The site on this target, an HTH arsR-type domain-containing protein from Alphaproteobacteria, posed a problem of mixed chemistry. Valines, an isoleucine and an alanine lay among serines, glutamines and charges of both signs, so a binder had to cover nonpolar surface without leaving buried polar groups unpaired.

The target sequence: MSAIGIPTSEFTRQAGEATRLLKVMANECRLLVLCYLAEAGELSVGELIDRVGLSQSALSQHLAKLREEGIVATRKDAQCVFYRVCDPKAEQVLVLLHQIFCPELGNTSARELESGENA

The starting design, a helical minibinder of 85 residues: SGEEGEEEAEIEKADAMIDLEVLAALAAEGKASPEETRRNLAEIARNYRPYLSPDALALLERFMNDPSLILSEANTEEFYRLVRQ

The two are predicted to dock like this:
Amino acid sequence: MSAIGIPTSEFTRQAGEATRLLKVMANECRLLVLCYLAEAGELSVGELIDRVGLSQSALSQHLAKLREEGIVATRKDAQCVFYRVCDPKAEQVLVLLHQIFCPELGNTSARELESGENA
Amino acid sequence: SGEEGEEEAEIEKADAMIDLEVLAALAAEGKASPEETRRNLAEIARNYRPYLSPDALALLERFMNDPSLILSEANTEEFYRLVRQ
């Protein structure tokens, strides 16, 4: 039985996984990219560069890091490459950050999404 | 030992391939001019030279001389094949 309600060994392992995720996300450019992807569902590389205002090489470096860490996935359609957030834990962190820093907008946006497409 | 060096090289090779993939996608979407494409191809060659074979570097040089070549999936797939060797 754990001393504080969570098994010590499981808490240690979970803290390690959380730390790894947070370290990857702790970059303003990567966080912004993830936010745009989470909001849109998926975006092409061209749509991302229009939104984030990064040089091609800077965007590529951040996308590579996110891909290597398994946070985003891609699909191809002809020569277009689309990115999406594929890690559910990263998505939950993004929602939480939005709620903490944008409580009025996050609440309204979450309500609209739950109500469905046009509701 | 050599295991750490091999892992780093595989990461850099993967990054080179992702850089070309992103650049080709931008060019295909009209978001990169031929001159911007050439400039970014030169950066890929410079940044990843220690990890790329002479054949892979030669193919990048061909792309720099004619950036429209990266709009062909066959050409970009050939680069990926050369990097993976």
């Amino acid at each position: 039985m754990s001393a504080i309600g969570i098994p010590t060994s499981e808490f240690t392992r979970q803290a390690g996984e959380a730390t790894r995720l947070l370290k990857v996300m702790a970059n303003e450019c990567r966080l912004l990219v993830l936010c745009y992807l989470a909001e849109a569902g998926e975006l092409s590389v061209g749509e991302l560069i229009d939104r984030v205002g990064l040089s091609q090489s800077a965007l590529s470096q951040h996308l590579a890091k996110l891909r290597e860490e398994g946070i985003v996935a891609t699909r191809k359609d002809a020569q277009c490459v689309f990115y999406r957030v594929c890690d559910p834990k990263a998505e939950q962190v993004l929602v939480l950050l939005h709620q903490i820093f944008c409580p009025e907008l996050g609440n309204t946006s979450a309500r609209e999404l739950e109500s469905g497409e046009n509701a | 030992s050599g295991e750490e060096g091999e892992e780093e090289a595989e990461i850099e090779k993967a990054d080179a391939m992702i850089d070309l993939e992103v650049l080709a996608a931008l060019a295909a979407e009209g978001k990169a001019s031929p001159e911007e494409t050439r400039r970014n191809l030169a950066e890929i060659a410079r940044n990843y030279r220690p990890y790329l074979s002479p054949d892979a570097l030669a193919l990048l040089e061909r792309f720099m001389n004619d950036p429209s070549l990266i709009l062909s999936e066959a050409n970009t797939e050939e680069f990926y094949r050369l990097v993976r060797q």

Every structure here was computed, and every binding outcome was inferred from those structures, with nothing measured. Each mutant was made from the best design so far, the incumbent, and compared with it.

Ala25 to Tyr with Glu73 to Leu amounted to a large downgrade in predicted binding. In the binder's first helix, Ala25 had nestled against target Val45 and Val81, while Glu73, in the fifth, had only grazed target Gln79. The mutant could not be placed reliably on the target. A plausible reading was that the ring overfilled a space suited to a methyl group, although the two mutations were not separated.

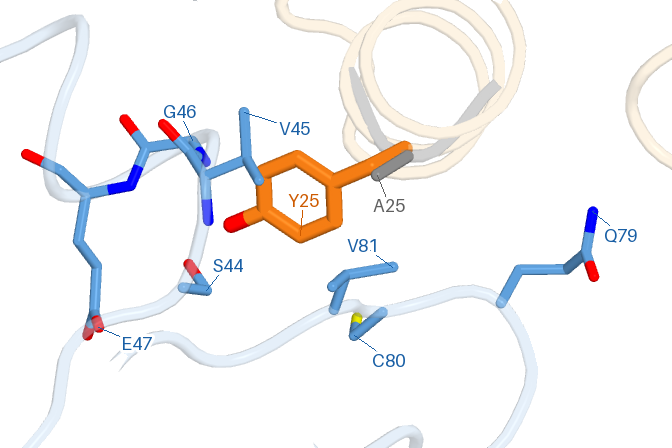
Ala25 to Tyr laid onto the incumbent's pose near target Val45, Cys80 and Val81, with the old side chain gray, the new one orange and target residues blue. In every panel, a dashed line is a polar contact in that particular model; the text follows the consensus of the predictions, so the two can differ.

The predicted binding verdict on Glu43 to Gln: worsened. Glu43, in the binder's second helix, had made only glancing contact with target Ser57, yet the amide version had no dependable bound arrangement. The negative charge may have mattered, but so light a contact did little to explain the loss.

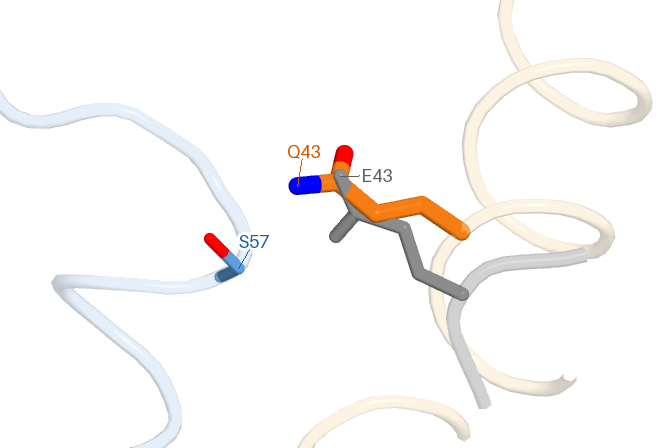
Glu43 to Gln beside target Ser57.

Glu73 to Trp was logged with computed affinity about maintained. The indole lay against target Gln79, which the glutamate had hardly reached, but the backbone of binder Leu71 lost its hydrogen bond to that same glutamine. Gain and loss may have cancelled, and the starting design remained the incumbent.

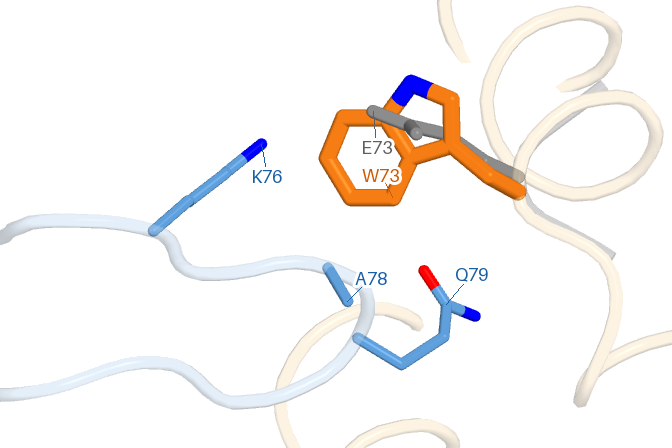
Glu73 to Trp with target Lys76, Ala78 and Gln79.

Our model suggested that Ala25 to Tyr with Lys31 to Arg greatly hindered recognition of the target. From a binder loop, Lys31 had rested on target Gly46 and formed a salt bridge with target Asp50. Arginine preserved the charge, yet no convincing complex emerged. Tyr25 had now fared badly with two different partners, strengthening the suspicion of crowding at the target's valines.

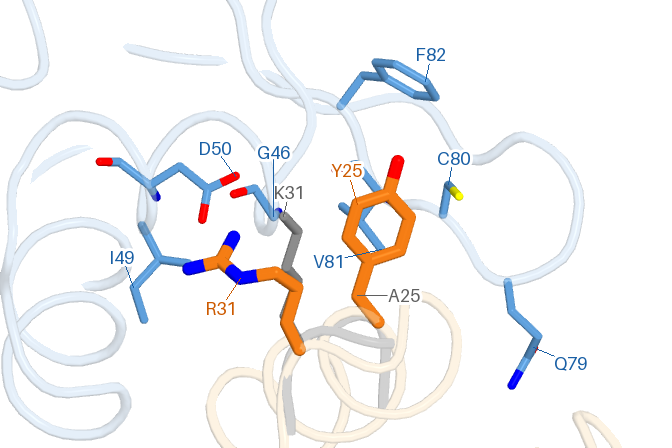
Ala25 to Tyr and Lys31 to Arg laid onto the incumbent's pose, near target Gly46, Asp50, Cys80 and Val81.

Ile70 to Tyr with Glu77 to Ile was predicted to strongly disfavor complex formation. The backbone of Ile70, in the binder's fourth helix, had hydrogen-bonded to target Gln79, and Glu77, in the fifth, had paired with target Lys76. The mutant's placement was uncertain. Isoleucine could not supply that salt bridge, whereas a backbone bond could in principle survive a new side chain, so suspicion fell more on position 77.

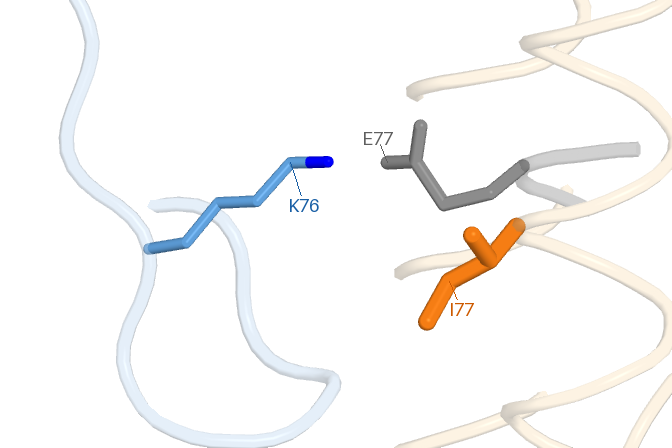
Glu77 to Ile laid onto the incumbent's pose beside target Lys76.

The entry for Leu23 to Asn with Lys31 to Leu read: severely impaired binder, as modelled. Leu23, in the first helix, had leaned on target Gln56. Asparagine offered less nonpolar surface there, and leucine at binder position 31 had no charge to answer target Asp50. Either loss could have contributed, and no trustworthy complex was available to tell them apart.

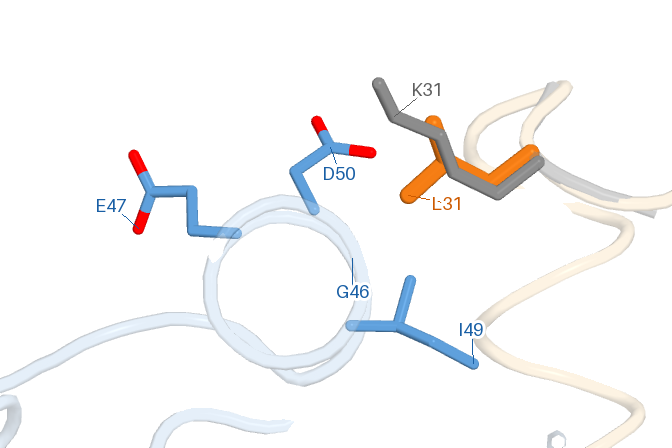
Lys31 to Leu laid onto the incumbent's pose near target Gly46, Ile49 and Asp50.

Gly2 to Pro with Thr37 to Ile was best thought of as neutral for predicted binding. Neither position, in the binder's first and second helices respectively, held a lasting contact with the target before or after, which probably explained the indifference. Neither mutation was kept.

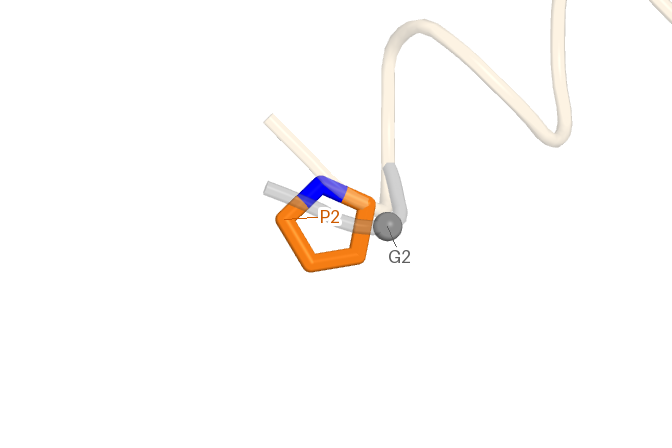
Gly2 to Pro, with no target residue close enough to be drawn.

The computed binding verdict on Asp19 to Ala with Glu73 to Ser: improved. Asp19, in the first helix, had hydrogen-bonded to target Ser60, whereas alanine merely brushed target Gln56 and Ser60. Ser73 gave up the faint contact with target Gln79. No new bond accounted for the gain. Stripping water from a carboxylate is costly, and perhaps the aspartate's hydrogen bond had not repaid that cost, but neither mutation could be credited alone. Both were carried forward in the new incumbent.

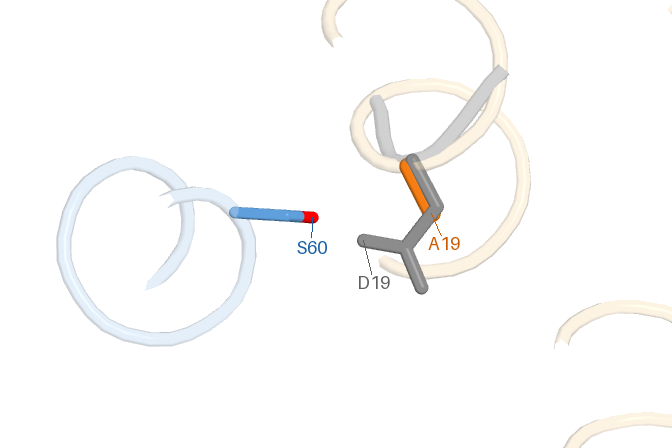
Asp19 to Ala beside target Ser60.

Ile11 to Lys with Leu26 to Phe was logged with predicted affinity worsened. Both sat in the first helix. Lys11 turned a marginal contact with target Glu68 into a salt bridge. Leu26 had fitted against target Val45, Ile49 and Gln56, and phenylalanine kept the latter two while exchanging Val45 for Ser55. The binder shifted and found some new contacts, but its Glu21 lost a salt bridge to target Lys76 and its Ala25 left target Val81. The larger ring may have levered the helix out of place.

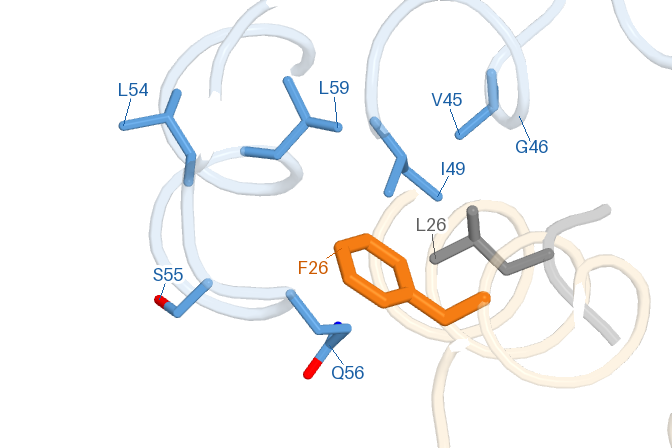
Leu26 to Phe among target Val45, Ile49, Ser55 and Gln56.

Our model suggested that Asp15 to Leu with Ala19 to Thr sharply hindered recognition. Asp15, in the first helix, had sat near the like charge of target Glu68, and leucine replaced that repulsion with packing against target Ala64 and Glu68. Thr19 only skimmed target Ser60, Gln61 and Ala64. Although binder Ile18 and Val22 gained contacts, Glu21 lost its salt bridge to target Arg67, and binder Leu23 and Asn40 came away from target Gln56. Those losses seemed to outweigh the local relief.

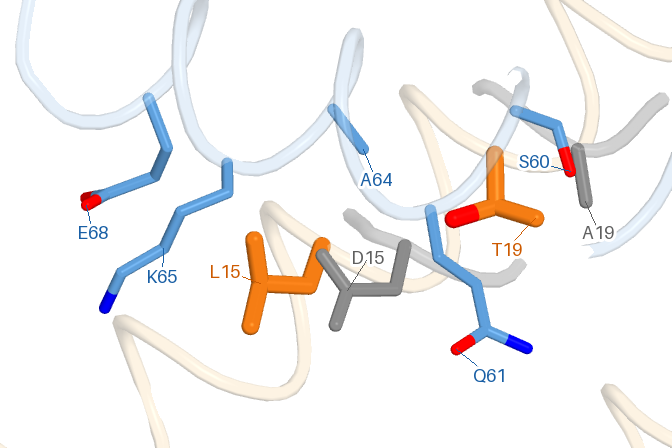
Asp15 to Leu and Ala19 to Thr with target Ser60, Gln61, Ala64 and Glu68.

Glu29 to Tyr with Leu71 to Thr was expected to disfavor complex formation heavily. Glu29, in the first helix, had hydrogen-bonded to target Ser44 and the backbone of Gly46 while lying against Cys80. Binder Leu71, in the fourth helix, had bonded to target Gln79 through its backbone. No reliable binding mode was found. Tyrosine probably could not reproduce the carboxylate's compact set of hydrogen bonds, though Thr71 may have shared the blame.

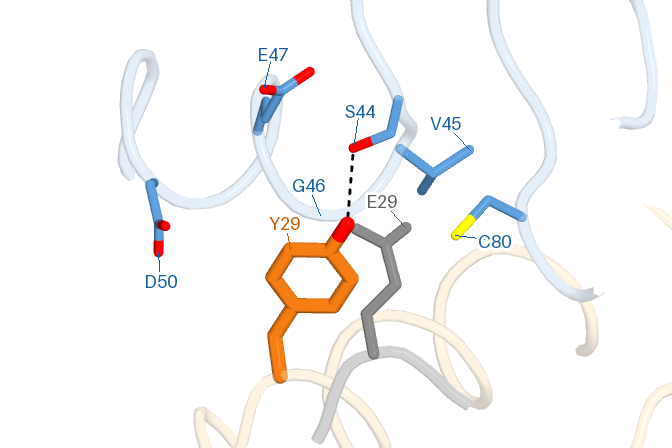
Glu29 to Tyr near target Ser44, Gly46 and Cys80.

The entry for Asp15 to Tyr with Asn40 to Asp read: impaired binder, by prediction. Tyr15 spread over target Ala64, Lys65 and Glu68, while position 40, in the binder's second helix, stayed against target Gln56. Once again a mutant that traded the like-charge pairing for a bulkier residue had lost ground, and the contacts did not show why.

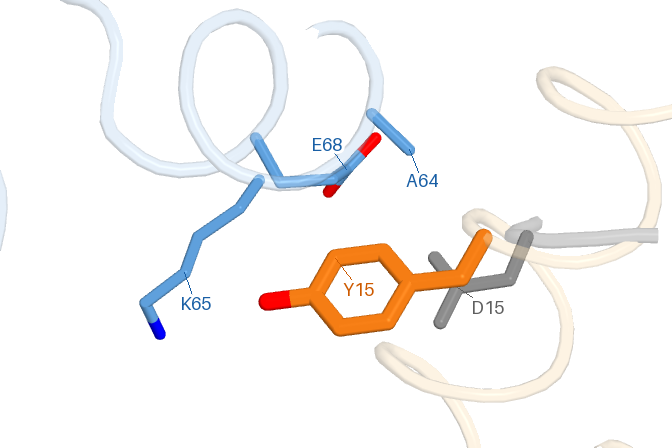
Asp15 to Tyr with target Ala64, Lys65 and Glu68.

Ile18 to Val with Asn40 to Asp counted as an upgrade to modelled binding. Ile18, in the first helix, had touched target Ala64 and Arg67, and valine kept only Ala64. Asp40 eased away from target Gln56, while binder Val22 gained packing against target Val45. Removing one carbon may have let the helix settle better. Since Asp40 had also appeared in the preceding mutant, the difference between the two lay at positions 15 and 18, but its own contribution stayed unknown. Both mutations entered the incumbent.

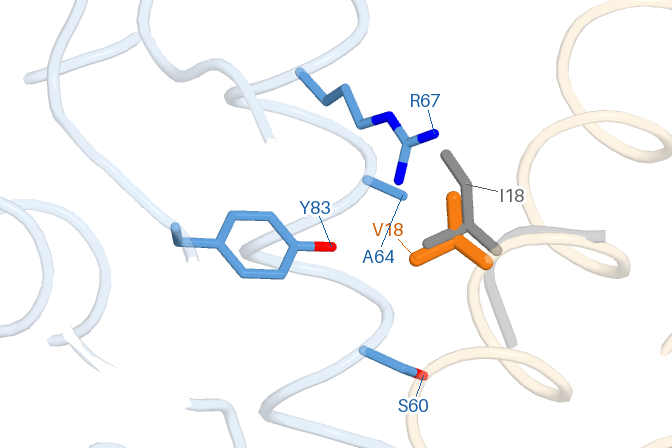
Ile18 to Val near target Ser60, Ala64, Arg67 and Tyr83.

The predicted binding verdict on Ala25 to Ser: improved. Serine retained alanine's contacts with target Val45 and Val81, added Cys80, and hydrogen-bonded to the backbone of Val81. Here a lone mutation could take the credit. Its hydroxyl apparently reached a backbone partner in a space too tight for tyrosine. This mutant became the incumbent.

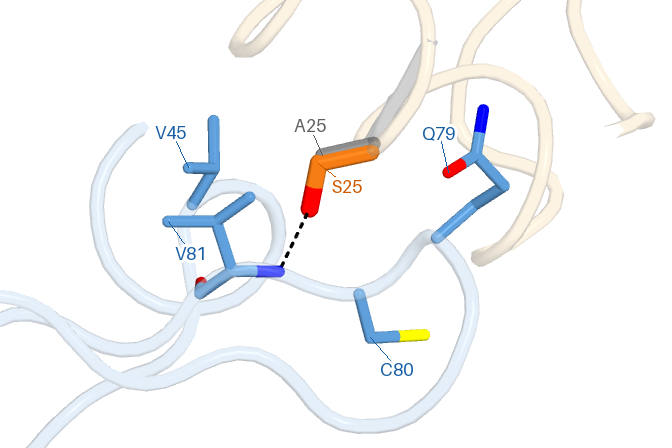
Ala25 to Ser among target Val45, Gln79, Cys80 and Val81.

Val18 to Glu with Leu82 to Arg was logged with computed affinity much worsened. Glu18 kept the contact with target Ala64 and added a salt bridge to Arg67 and a hydrogen bond to Tyr83. However, binder Glu21 lost its packing against target Val81, as did binder Ala28 against target Gln79. The new carboxylate may have competed with Glu21, one turn away. Binder position 82 made no persistent target contact in either form, but arginine there could have unsettled the fifth helix.

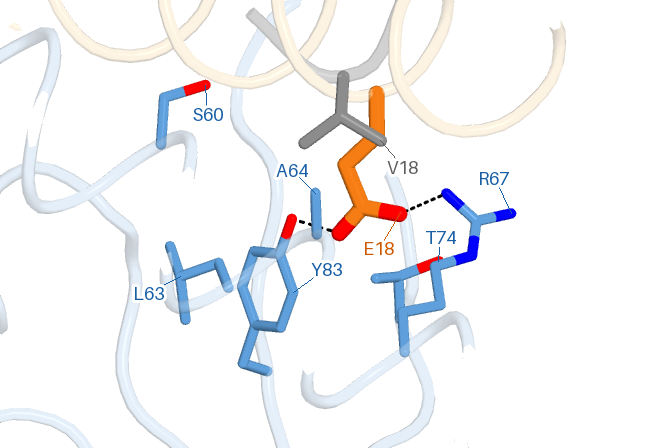
Val18 to Glu with target Ala64, Arg67 and Tyr83.

Our model suggested that Val18 to Lys with Leu23 to Phe left recognition about unchanged. Lys18 reached target Arg67 as well as Ala64, and Phe23 extended from target Gln56 to Ser57 and Ser60. Binder Lys31 gained target Ile49, but binder Glu21 and Ala28 again lost their packing. The exchange appeared to balance, and the incumbent stood.

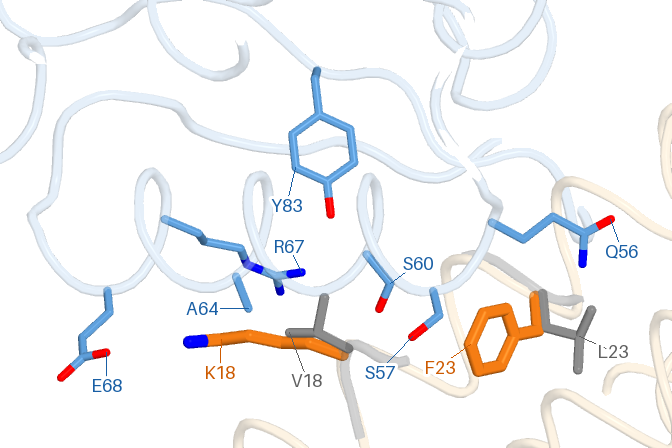
Val18 to Lys and Leu23 to Phe near target Gln56, Ser57, Ser60, Ala64 and Arg67.

The best design overall carried Ile18 to Val, Asp19 to Ala, Ala25 to Ser, Asn40 to Asp and Glu73 to Ser. It was predicted to bind far better than the start, with a confidently modelled interface.

Its sequence: SGEEGEEEAEIEKADAMVALEVLASLAAEGKASPEETRRDLAEIARNYRPYLSPDALALLERFMNDPSLILSSANTEEFYRLVRQ

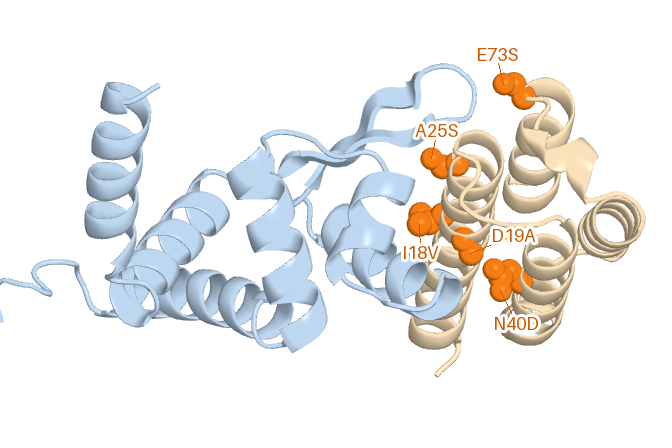
The final complex, with the target pale blue, the binder pale orange and side chains that differ from the start as orange spheres.

The predictions favored an interface carried by the binder's first helix, with compact side chains at its center: valine at 18 against target Ala64, alanine at 19, valine at 22 against target Val45 and Ser60, and leucine at 26 against target Val45, Ile49 and Gln56. The clearest single preference was serine at 25, bonded to the backbone of target Val81. Binder position 23 seemed to suit a nonpolar residue, either leucine or phenylalanine.

Around that center, the favored designs kept their polar partners: binder Glu21 with target Arg67 and Lys76, Glu29 with target Ser44 and Gly46, Lys31 with target Asp50, Glu43 with target Ser57, and Glu77 with target Lys76. Though mostly drawn from paired mutations, the predictions argued against removing those charges, against aromatic rings at binder positions 25 and 26, and against bulk at 15. They also gave no support to adding a salt bridge at the price of established contacts along the first helix.